# An antibody Fv against a MarR family transcriptional regulator from Thermoprotei

Target sequence: MGDRRKQYPDLSDEEYKVLTYFMSNVSVGEILAVRELESIMGLKEPRRIIESLIEKGYIERGSGCYNLSRKKFPRS

Starting Fv, numbered sequentially along each chain: VH: EVKLVESGGGLVKPGGSLKLSCAASGFTINDYFMSWIRQTPEKRLEWVATILPGADDAYYPDSVKGRFTISKDNARNTLYLQMSSLRSGDTALYYCTRRSILGSDQLVWGQGTTVTVSS VL: DVLMTQTPLSLPVSLGDQASISCRSSQSRLYAERRKNLEWYLQKPGQSPKLLIYKLSNRASGVPDRFSGSGSGTDFTLKISRVEAEDLGVYYCFQRIFPLLTFGSGTKLEIK

Structure prediction before any mutation:
Amino acid sequence: MGDRRKQYPDLSDEEYKVLTYFMSNVSVGEILAVRELESIMGLKEPRRIIESLIEKGYIERGSGCYNLSRKKFPRS
Amino acid sequence: EVKLVESGGGLVKPGGSLKLSCAASGFTINDYFMSWIRQTPEKRLEWVATILPGADDAYYPDSVKGRFTISKDNARNTLYLQMSSLRSGDTALYYCTRRSILGSDQLVWGQGTTVTVSS
Amino acid sequence: DVLMTQTPLSLPVSLGDQASISCRSSQSRLYAERRKNLEWYLQKPGQSPKLLIYKLSNRASGVPDRFSGSGSGTDFTLKISRVEAEDLGVYYCFQRIFPLLTFGSGTKLEIK
């Protein structure tokens, strides 16, 4: 059993933190996601971090929401 | 078998400190969301602290923020709660809990360890 | 802080009665989309809480079909169609708003 953080060496600590939020929540409306990342998790400018995760293929845009990537995290 | 065993509770005076431990077996704590939840004498369940999988980032409600610190020792597979500036309102049965990432798994609970804050 | 308010706090019943427990979240309208993260737990004396209902209305493994959960918006309900002796204890609603864990005040189901 390895350290889960080490499975994502391409992520900054802030990016990993946002990824764990989406691993727990899977699909979240954009407004709510930004608010929770700012107010509960203490992140400044979480949209920038989410955009980086989208570019890296961890998060996907939906209609008014963000989704954990089905390609990288298949729902079996 | 997944198991959580809390220890370190006891009687302490107001203003005092206490460190709780939770020994985990059957899984690696660093792979899960680990939390402390307490049950008051009135049988209310209150969330106390959460630490992220694969990180040391921690979150607390306002009632304990600045007084309590959650931490883990990955080598010993053990979760800790350092409590300071204890008050009578902190008297409770303290549970260690585990939650998986990817979302829908129920909490796994230990047996709890009792903290009594009394003059 | 977010509050989950349960009513009633104490619910005396006779065996075989129907029981109904309500839970209300104090969260803003924005968080109402999280209603599917609502769970119900039963704690029997001397035990840790055990899951009954997850994702609002799904019974956990081994939970009889006399238990049902429902809700909309910020209002949630657990129903027991026929109370049996093993159903006695304290019931908690629970809502995850990562990383927060928010429990209801508890409802003690007890014999009249």

Every structure and every effect on binding described here is computed, not measured.

## CDR-H3 and CDR-H1

The first candidate makes two CDR-H3 substitutions, VH I101M and D105N. VH Ile101 rests against the target's Arg4 and Met23, while VH Asp105 has no stable partner. Predicted binding is improved, and this becomes the working design. VH Met101 keeps those contacts and adds target Tyr16 and Thr20, and VH Leu102 now meets target Phe73. Methionine's longer, flexible chain probably fills the site better, though removing the aspartate's charge may also contribute.

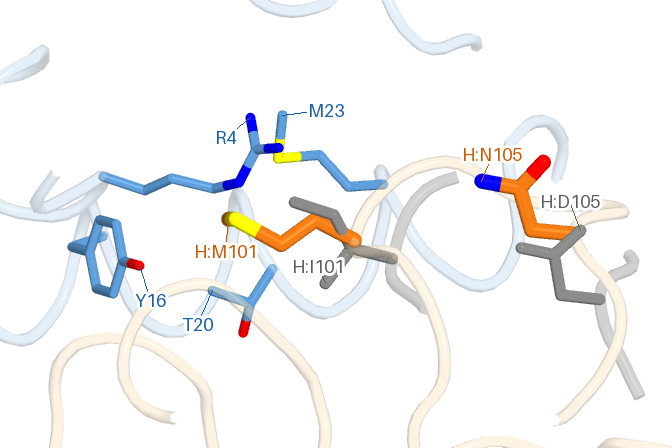
VH I101M and D105N with target Arg4, Tyr16, Thr20 and Met23; old side chains are gray, new ones orange and target residues blue. Only one of the repeated predictions is pictured each time, with dashes for its possible hydrogen bonds; a bond that most other predictions lack is treated as absent in the text.

Next come VH D31G and R99K. VH Asp31, in CDR-H1, hydrogen-bonds to the target's Arg4 backbone but lies near the like-charged Asp3; VH Arg99 hydrogen-bonds to target Ser24. Predicted binding is essentially unchanged, and neither is kept. VH Gly31 retains a main-chain bond to Arg4, and VH Lys99 only grazes Ser24. Relief of the repulsion may offset the lost bonds.

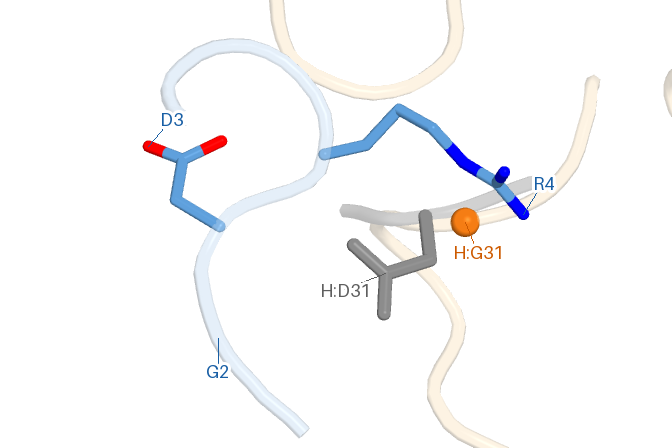
VH D31G beside target Gly2, Asp3 and Arg4.

## The light-chain loops and the target's Ile40 and Met41

VL E33S and P99R alter CDR-L1 and CDR-L3. VL Glu33 touches target Val28 and bonds to the Gly29 backbone, and VL Pro99 leans on target Ile40. This candidate is expected to be a weaker binder. VL Ser33 barely reaches target Ser27, and although VL Arg99 still meets Ile40, several contacts elsewhere lapse. Serine may be too short, or losing proline may loosen CDR-L3.

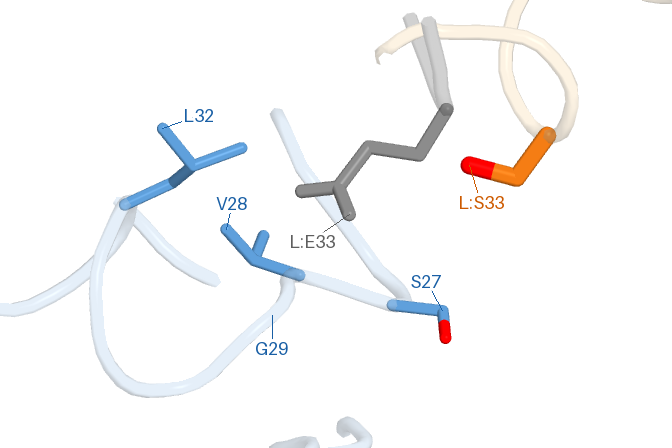
VL E33S along target Ser27, Val28, Gly29 and Leu32.

VH F33Y and Y59E change two aromatics: VH Phe33 lies against target Thr20 and Ser24, and VH Tyr59, in CDR-H2, against target Met41. By the model, the candidate is far less likely to bind. It cannot be placed reliably, so there are no new contacts to read. Perhaps the added hydroxyl has no room, or a charge suits the methionine poorly.

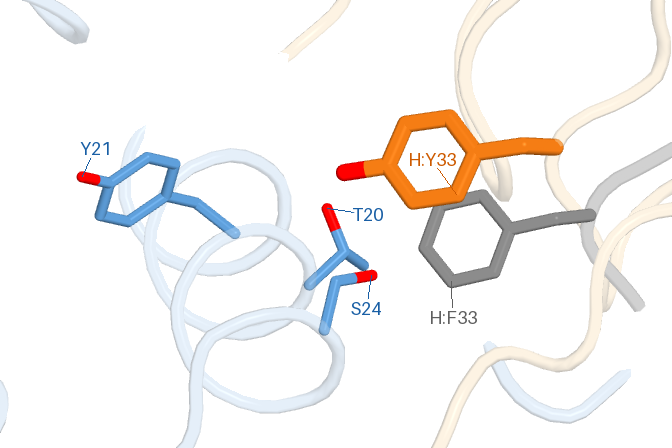
VH F33Y with target Thr20, Tyr21 and Ser24.

VH D31N accompanies VL F98V. VH Asp31 holds the target's Arg4 backbone, while VL Phe98, in CDR-L3, spans target Tyr21, Ser24 and Met41. The pair is predicted to be harmless, but brings no gain and is set aside. VH Asn31 bonds to the Gly2 and Arg4 backbone without repelling Asp3, and VL Val98 touches only Ser24. A gain at one site could be masking a loss at the other.

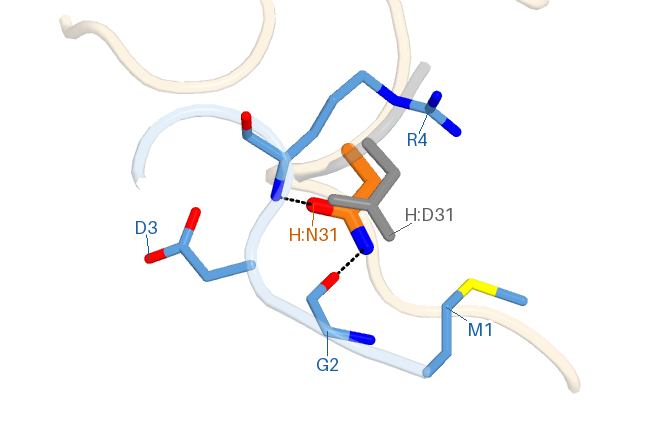
VH D31N near target Met1, Gly2, Asp3 and Arg4.

With VH L102V and VL P99W, the residues replaced are a leucine against target Met23 and Phe73 and the proline on target Ile40. Predicted affinity decreases sharply. VH Val102 keeps only Met23, VL Trp99 stays on Ile40, and VH Asp31 trades its backbone bonds to target Arg4 for a salt bridge. The bulky indole may shift the whole Fv, though the shortened leucine could matter too.

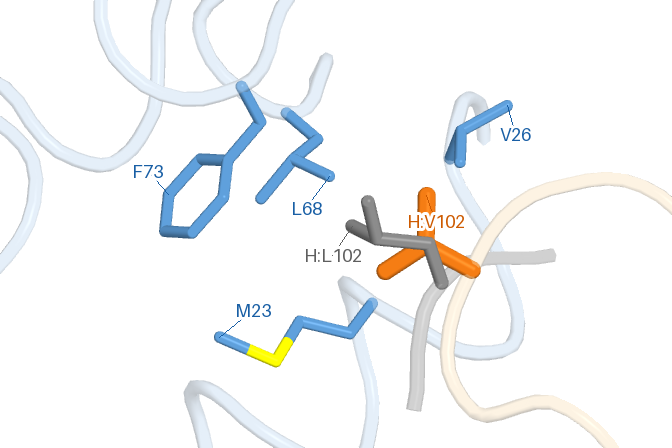
VH L102V with target Met23, Val26, Leu68 and Phe73.

The next candidate carries VH D57S and VL E33R. VH Asp57 forms a salt bridge with target Lys17, and VL Glu33 lies along target Val28 and Gly29. Predicted binding stays about level, so the working design stands. VH Ser57 hardly touches Lys17, while VL Arg33 keeps Val28, reaches target Cys65 and bonds to the Ser63 backbone. That extra reach may compensate for the missing salt bridge.

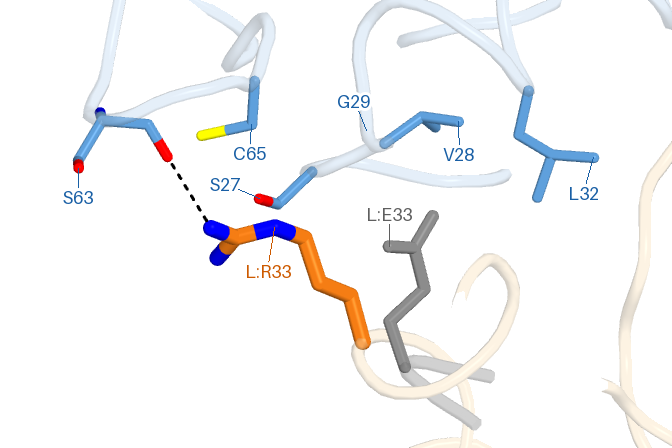
VL E33R among target Ser27, Val28, Gly29, Leu32, Ser63 and Cys65.

## The target's Tyr16 to Ser24 helix and its flanks

VH R99P and M101F remove the arginine bonded to target Ser24 and the methionine among target Arg4, Tyr16, Thr20 and Met23. Together they are predicted to be harmless, without benefit, and are not carried forward. VH Pro99 makes no lasting contact, VH Phe101 keeps Arg4 and Met23, and VH Leu102 gains a main-chain bond to Met23 while leaving Phe73. The Ser24 bond looks dispensable.

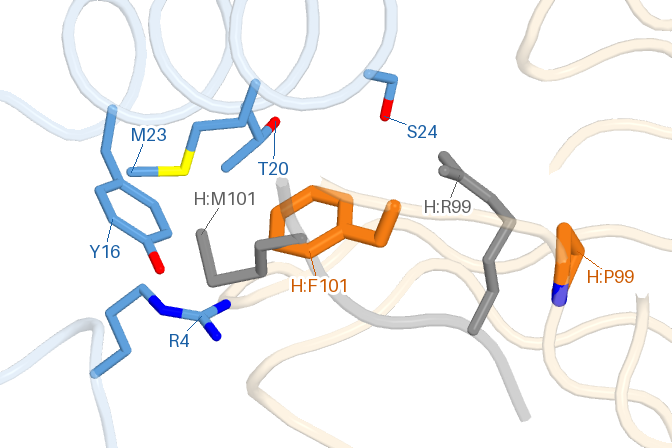
VH M101F and R99P with target Arg4, Tyr16, Thr20, Met23 and Ser24.

VH P53V is paired with VL R34H. The backbone of VH Pro53 bonds to target Tyr16; VL Arg34 bonds to target Tyr21, rests on Leu32 and forms a salt bridge with Glu36. The result is expected to be a much weaker binder. VH Val53 preserves the Tyr16 bond and adds target Arg4, but VL His34 merely brushes Leu32. The likelier cause is the histidine, which is shorter than arginine and mostly uncharged.

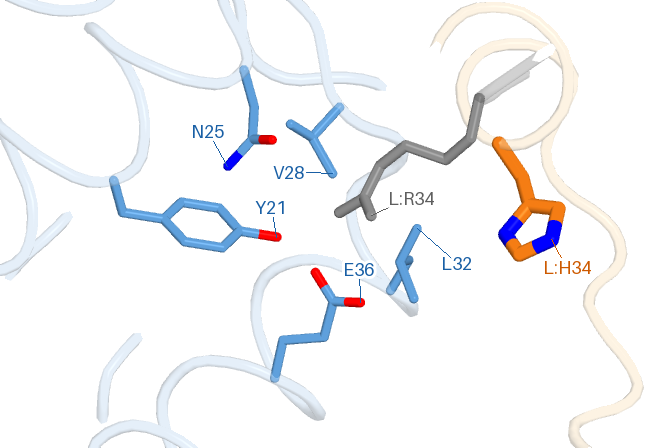
VL R34H with target Tyr21, Asn25, Val28, Leu32 and Glu36.

VH T28L and G54E sit at the rim, where the threonine skims target Gly2 and the glycine skims target Arg5 and Tyr16. Predicted binding is reduced. VH Leu28 finds no partner, and VH Glu54 engages target Lys6, but VH Asp31 loses its hold on target Arg4. The new contact may pull the target's N-terminal segment out of position.

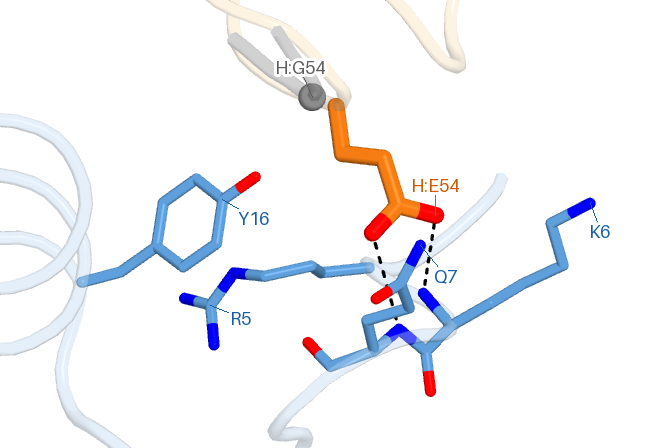
VH G54E beside target Arg5, Lys6, Gln7 and Tyr16.

VH M101F returns, now with VH L102G, replacing both side chains that lie against target Met23; the leucine also touches Phe73. This combination is predicted to be harmful. VH Phe101 again meets Arg4 and Met23, while VH Gly102 offers only a main-chain bond to Met23. Since the phenylalanine was tolerated alongside R99P, losing the leucine's hydrophobic bulk is the more plausible cause.

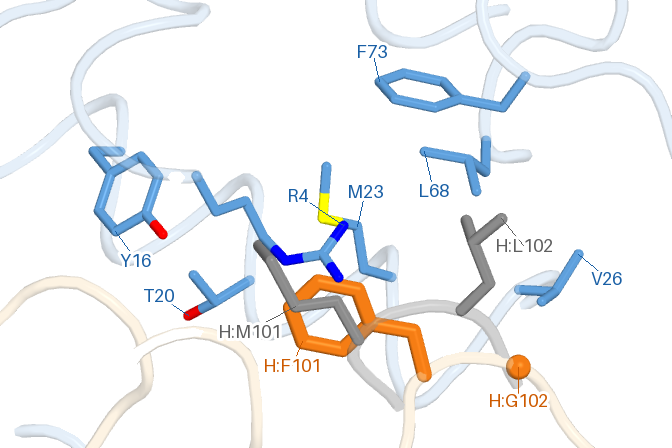
VH M101F and L102G with target Arg4, Tyr16, Thr20, Met23, Val26, Leu68 and Phe73.

## The target's Lys17, Tyr21, Met41 and N-terminus

VH D31E and Y59H replace the aspartate at the target's Arg4 backbone and the tyrosine on target Met41. Predicted affinity decreases substantially. VH Glu31 retains just its main-chain bond, and VH His59 scarcely reaches target Ile40 and Met41. Glycine kept the same bond at VH 31 with no net penalty, so suspicion falls on losing the tyrosine, although glutamate's bulk may also cost something.

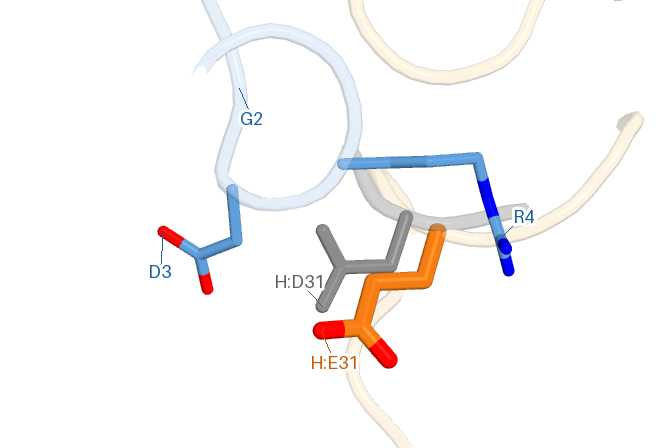
VH D31E with target Gly2, Asp3 and Arg4.

Another candidate combines VH L52E and VL F98L. VH Leu52, in CDR-H2, only brushes target Lys17, Thr20 and Met41, while VL Phe98 covers target Tyr21, Ser24 and Met41. Predicted binding is greatly improved, and the working design takes both substitutions. VH Glu52 forms a salt bridge with Lys17, joining VH Asp57. VL Leu98 keeps only Tyr21, and VH Phe33 now reaches Met41. Charge pairing is an attractive explanation, but the smaller leucine may also let the Fv seat better.

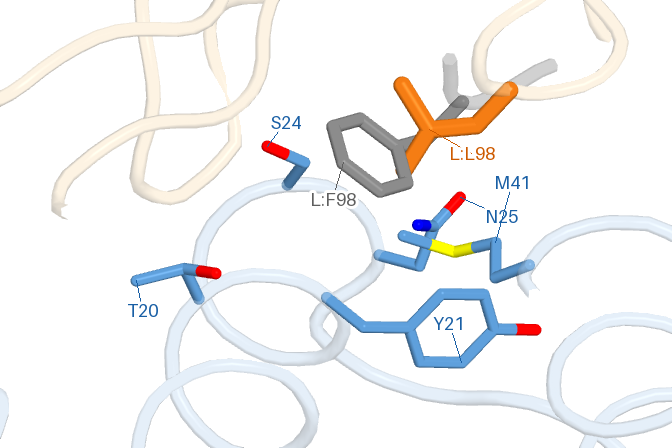
VL F98L with target Thr20, Tyr21, Ser24, Asn25 and Met41.

VH F33Q and Y59D follow. VH Phe33 now contacts target Thr20, Ser24 and Met41, and VH Tyr59 bonds to target Lys17 while resting on Met41. The model makes this candidate much less likely to bind, and finds no trustworthy arrangement for it. Polar replacements presumably strip the hydrophobic cover from Met41.

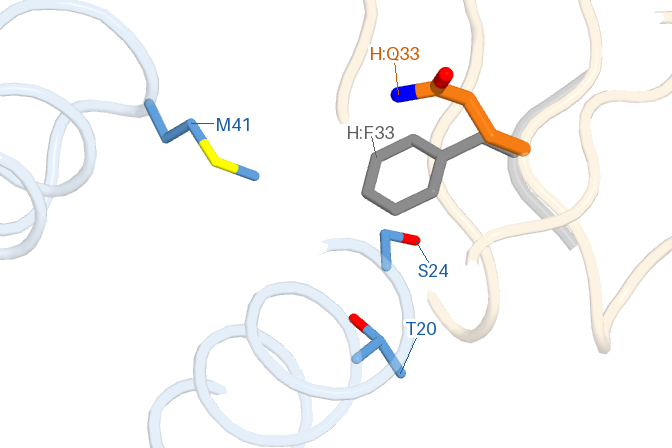
VH F33Q, laid onto the working design's pose, with target Thr20, Ser24 and Met41.

VH F33T and VL E33T put threonine in place of that same phenylalanine and of the glutamate touching target Gly29 and Leu32. They are predicted to be severely harmful, and the complex has no dependable pose. Other changes at VL 33 left the Fv docked, whereas no replacement of VH Phe33 has, which points toward the phenylalanine.

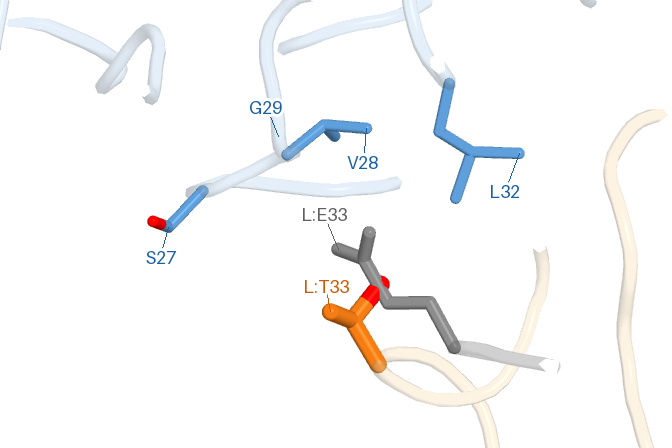
VL E33T beside target Ser27, Val28, Gly29 and Leu32.

VH D31T and VL L98A change the aspartate bonded to the target's Arg4 backbone and the leucine on target Tyr21. Predicted binding is strongly reduced. VH Thr31 touches target Asp3 and Arg4 without hydrogen bonds, while VL Ala98 contacts Tyr21 and Glu36. Either the lost backbone bonds or a gap left by alanine could be responsible.

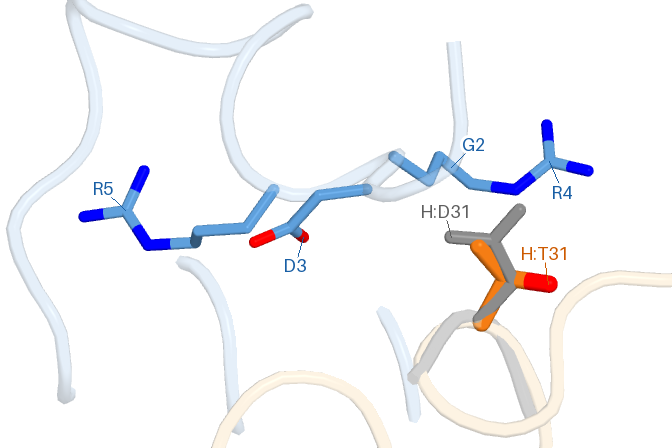
VH D31T with target Gly2, Asp3, Arg4 and Arg5.

## What the target wants

The best design carries VH L52E, I101M and D105N with VL F98L. It is modelled confidently and is expected to be a much stronger binder than the starting Fv.

Final sequence: VH: EVKLVESGGGLVKPGGSLKLSCAASGFTINDYFMSWIRQTPEKRLEWVATIEPGADDAYYPDSVKGRFTISKDNARNTLYLQMSSLRSGDTALYYCTRRSMLGSNQLVWGQGTTVTVSS VL: DVLMTQTPLSLPVSLGDQASISCRSSQSRLYAERRKNLEWYLQKPGQSPKLLIYKLSNRASGVPDRFSGSGSGTDFTLKISRVEAEDLGVYYCFQRILPLLTFGSGTKLEIK

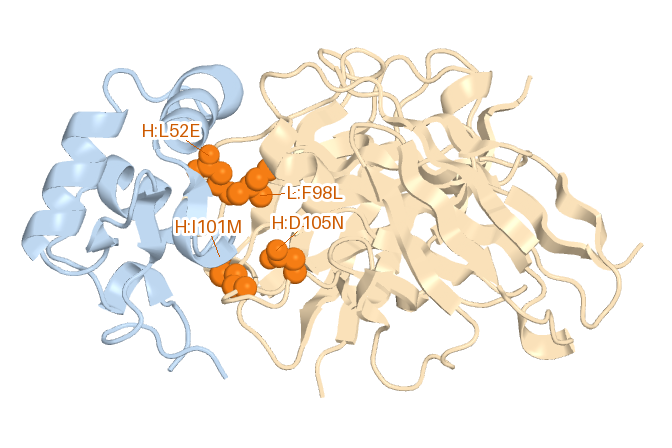
The whole final complex, with the target pale blue, the Fv pale orange and side chains that differ from the start as orange spheres.

Substitutions always came in pairs, so preferences at single positions remain inferences. The predictions favor a hydrophobic center: VH Phe33 and Tyr59 around target Met41, VH Met101 and Leu102 on target Met23, a medium-sized VL Leu98 on target Tyr21, and VL Pro99 on target Ile40.

Around that center they favor complementary charges, with VH Glu52 and Asp57 at target Lys17 and VL Arg34 at target Glu36. VH 31 seems to need a residue that preserves main-chain bonding to target Arg4, as aspartate, asparagine and glycine do, and VL 33 a long polar side chain. VH 99 appears permissive.

The predictions argue against replacing either VH aromatic, even phenylalanine with tyrosine, against shortening VH Leu102 or VL Arg34, and against bulk at VL 99. New rim contacts are also poor bargains if the hold on the target's N-terminal backbone is lost with them.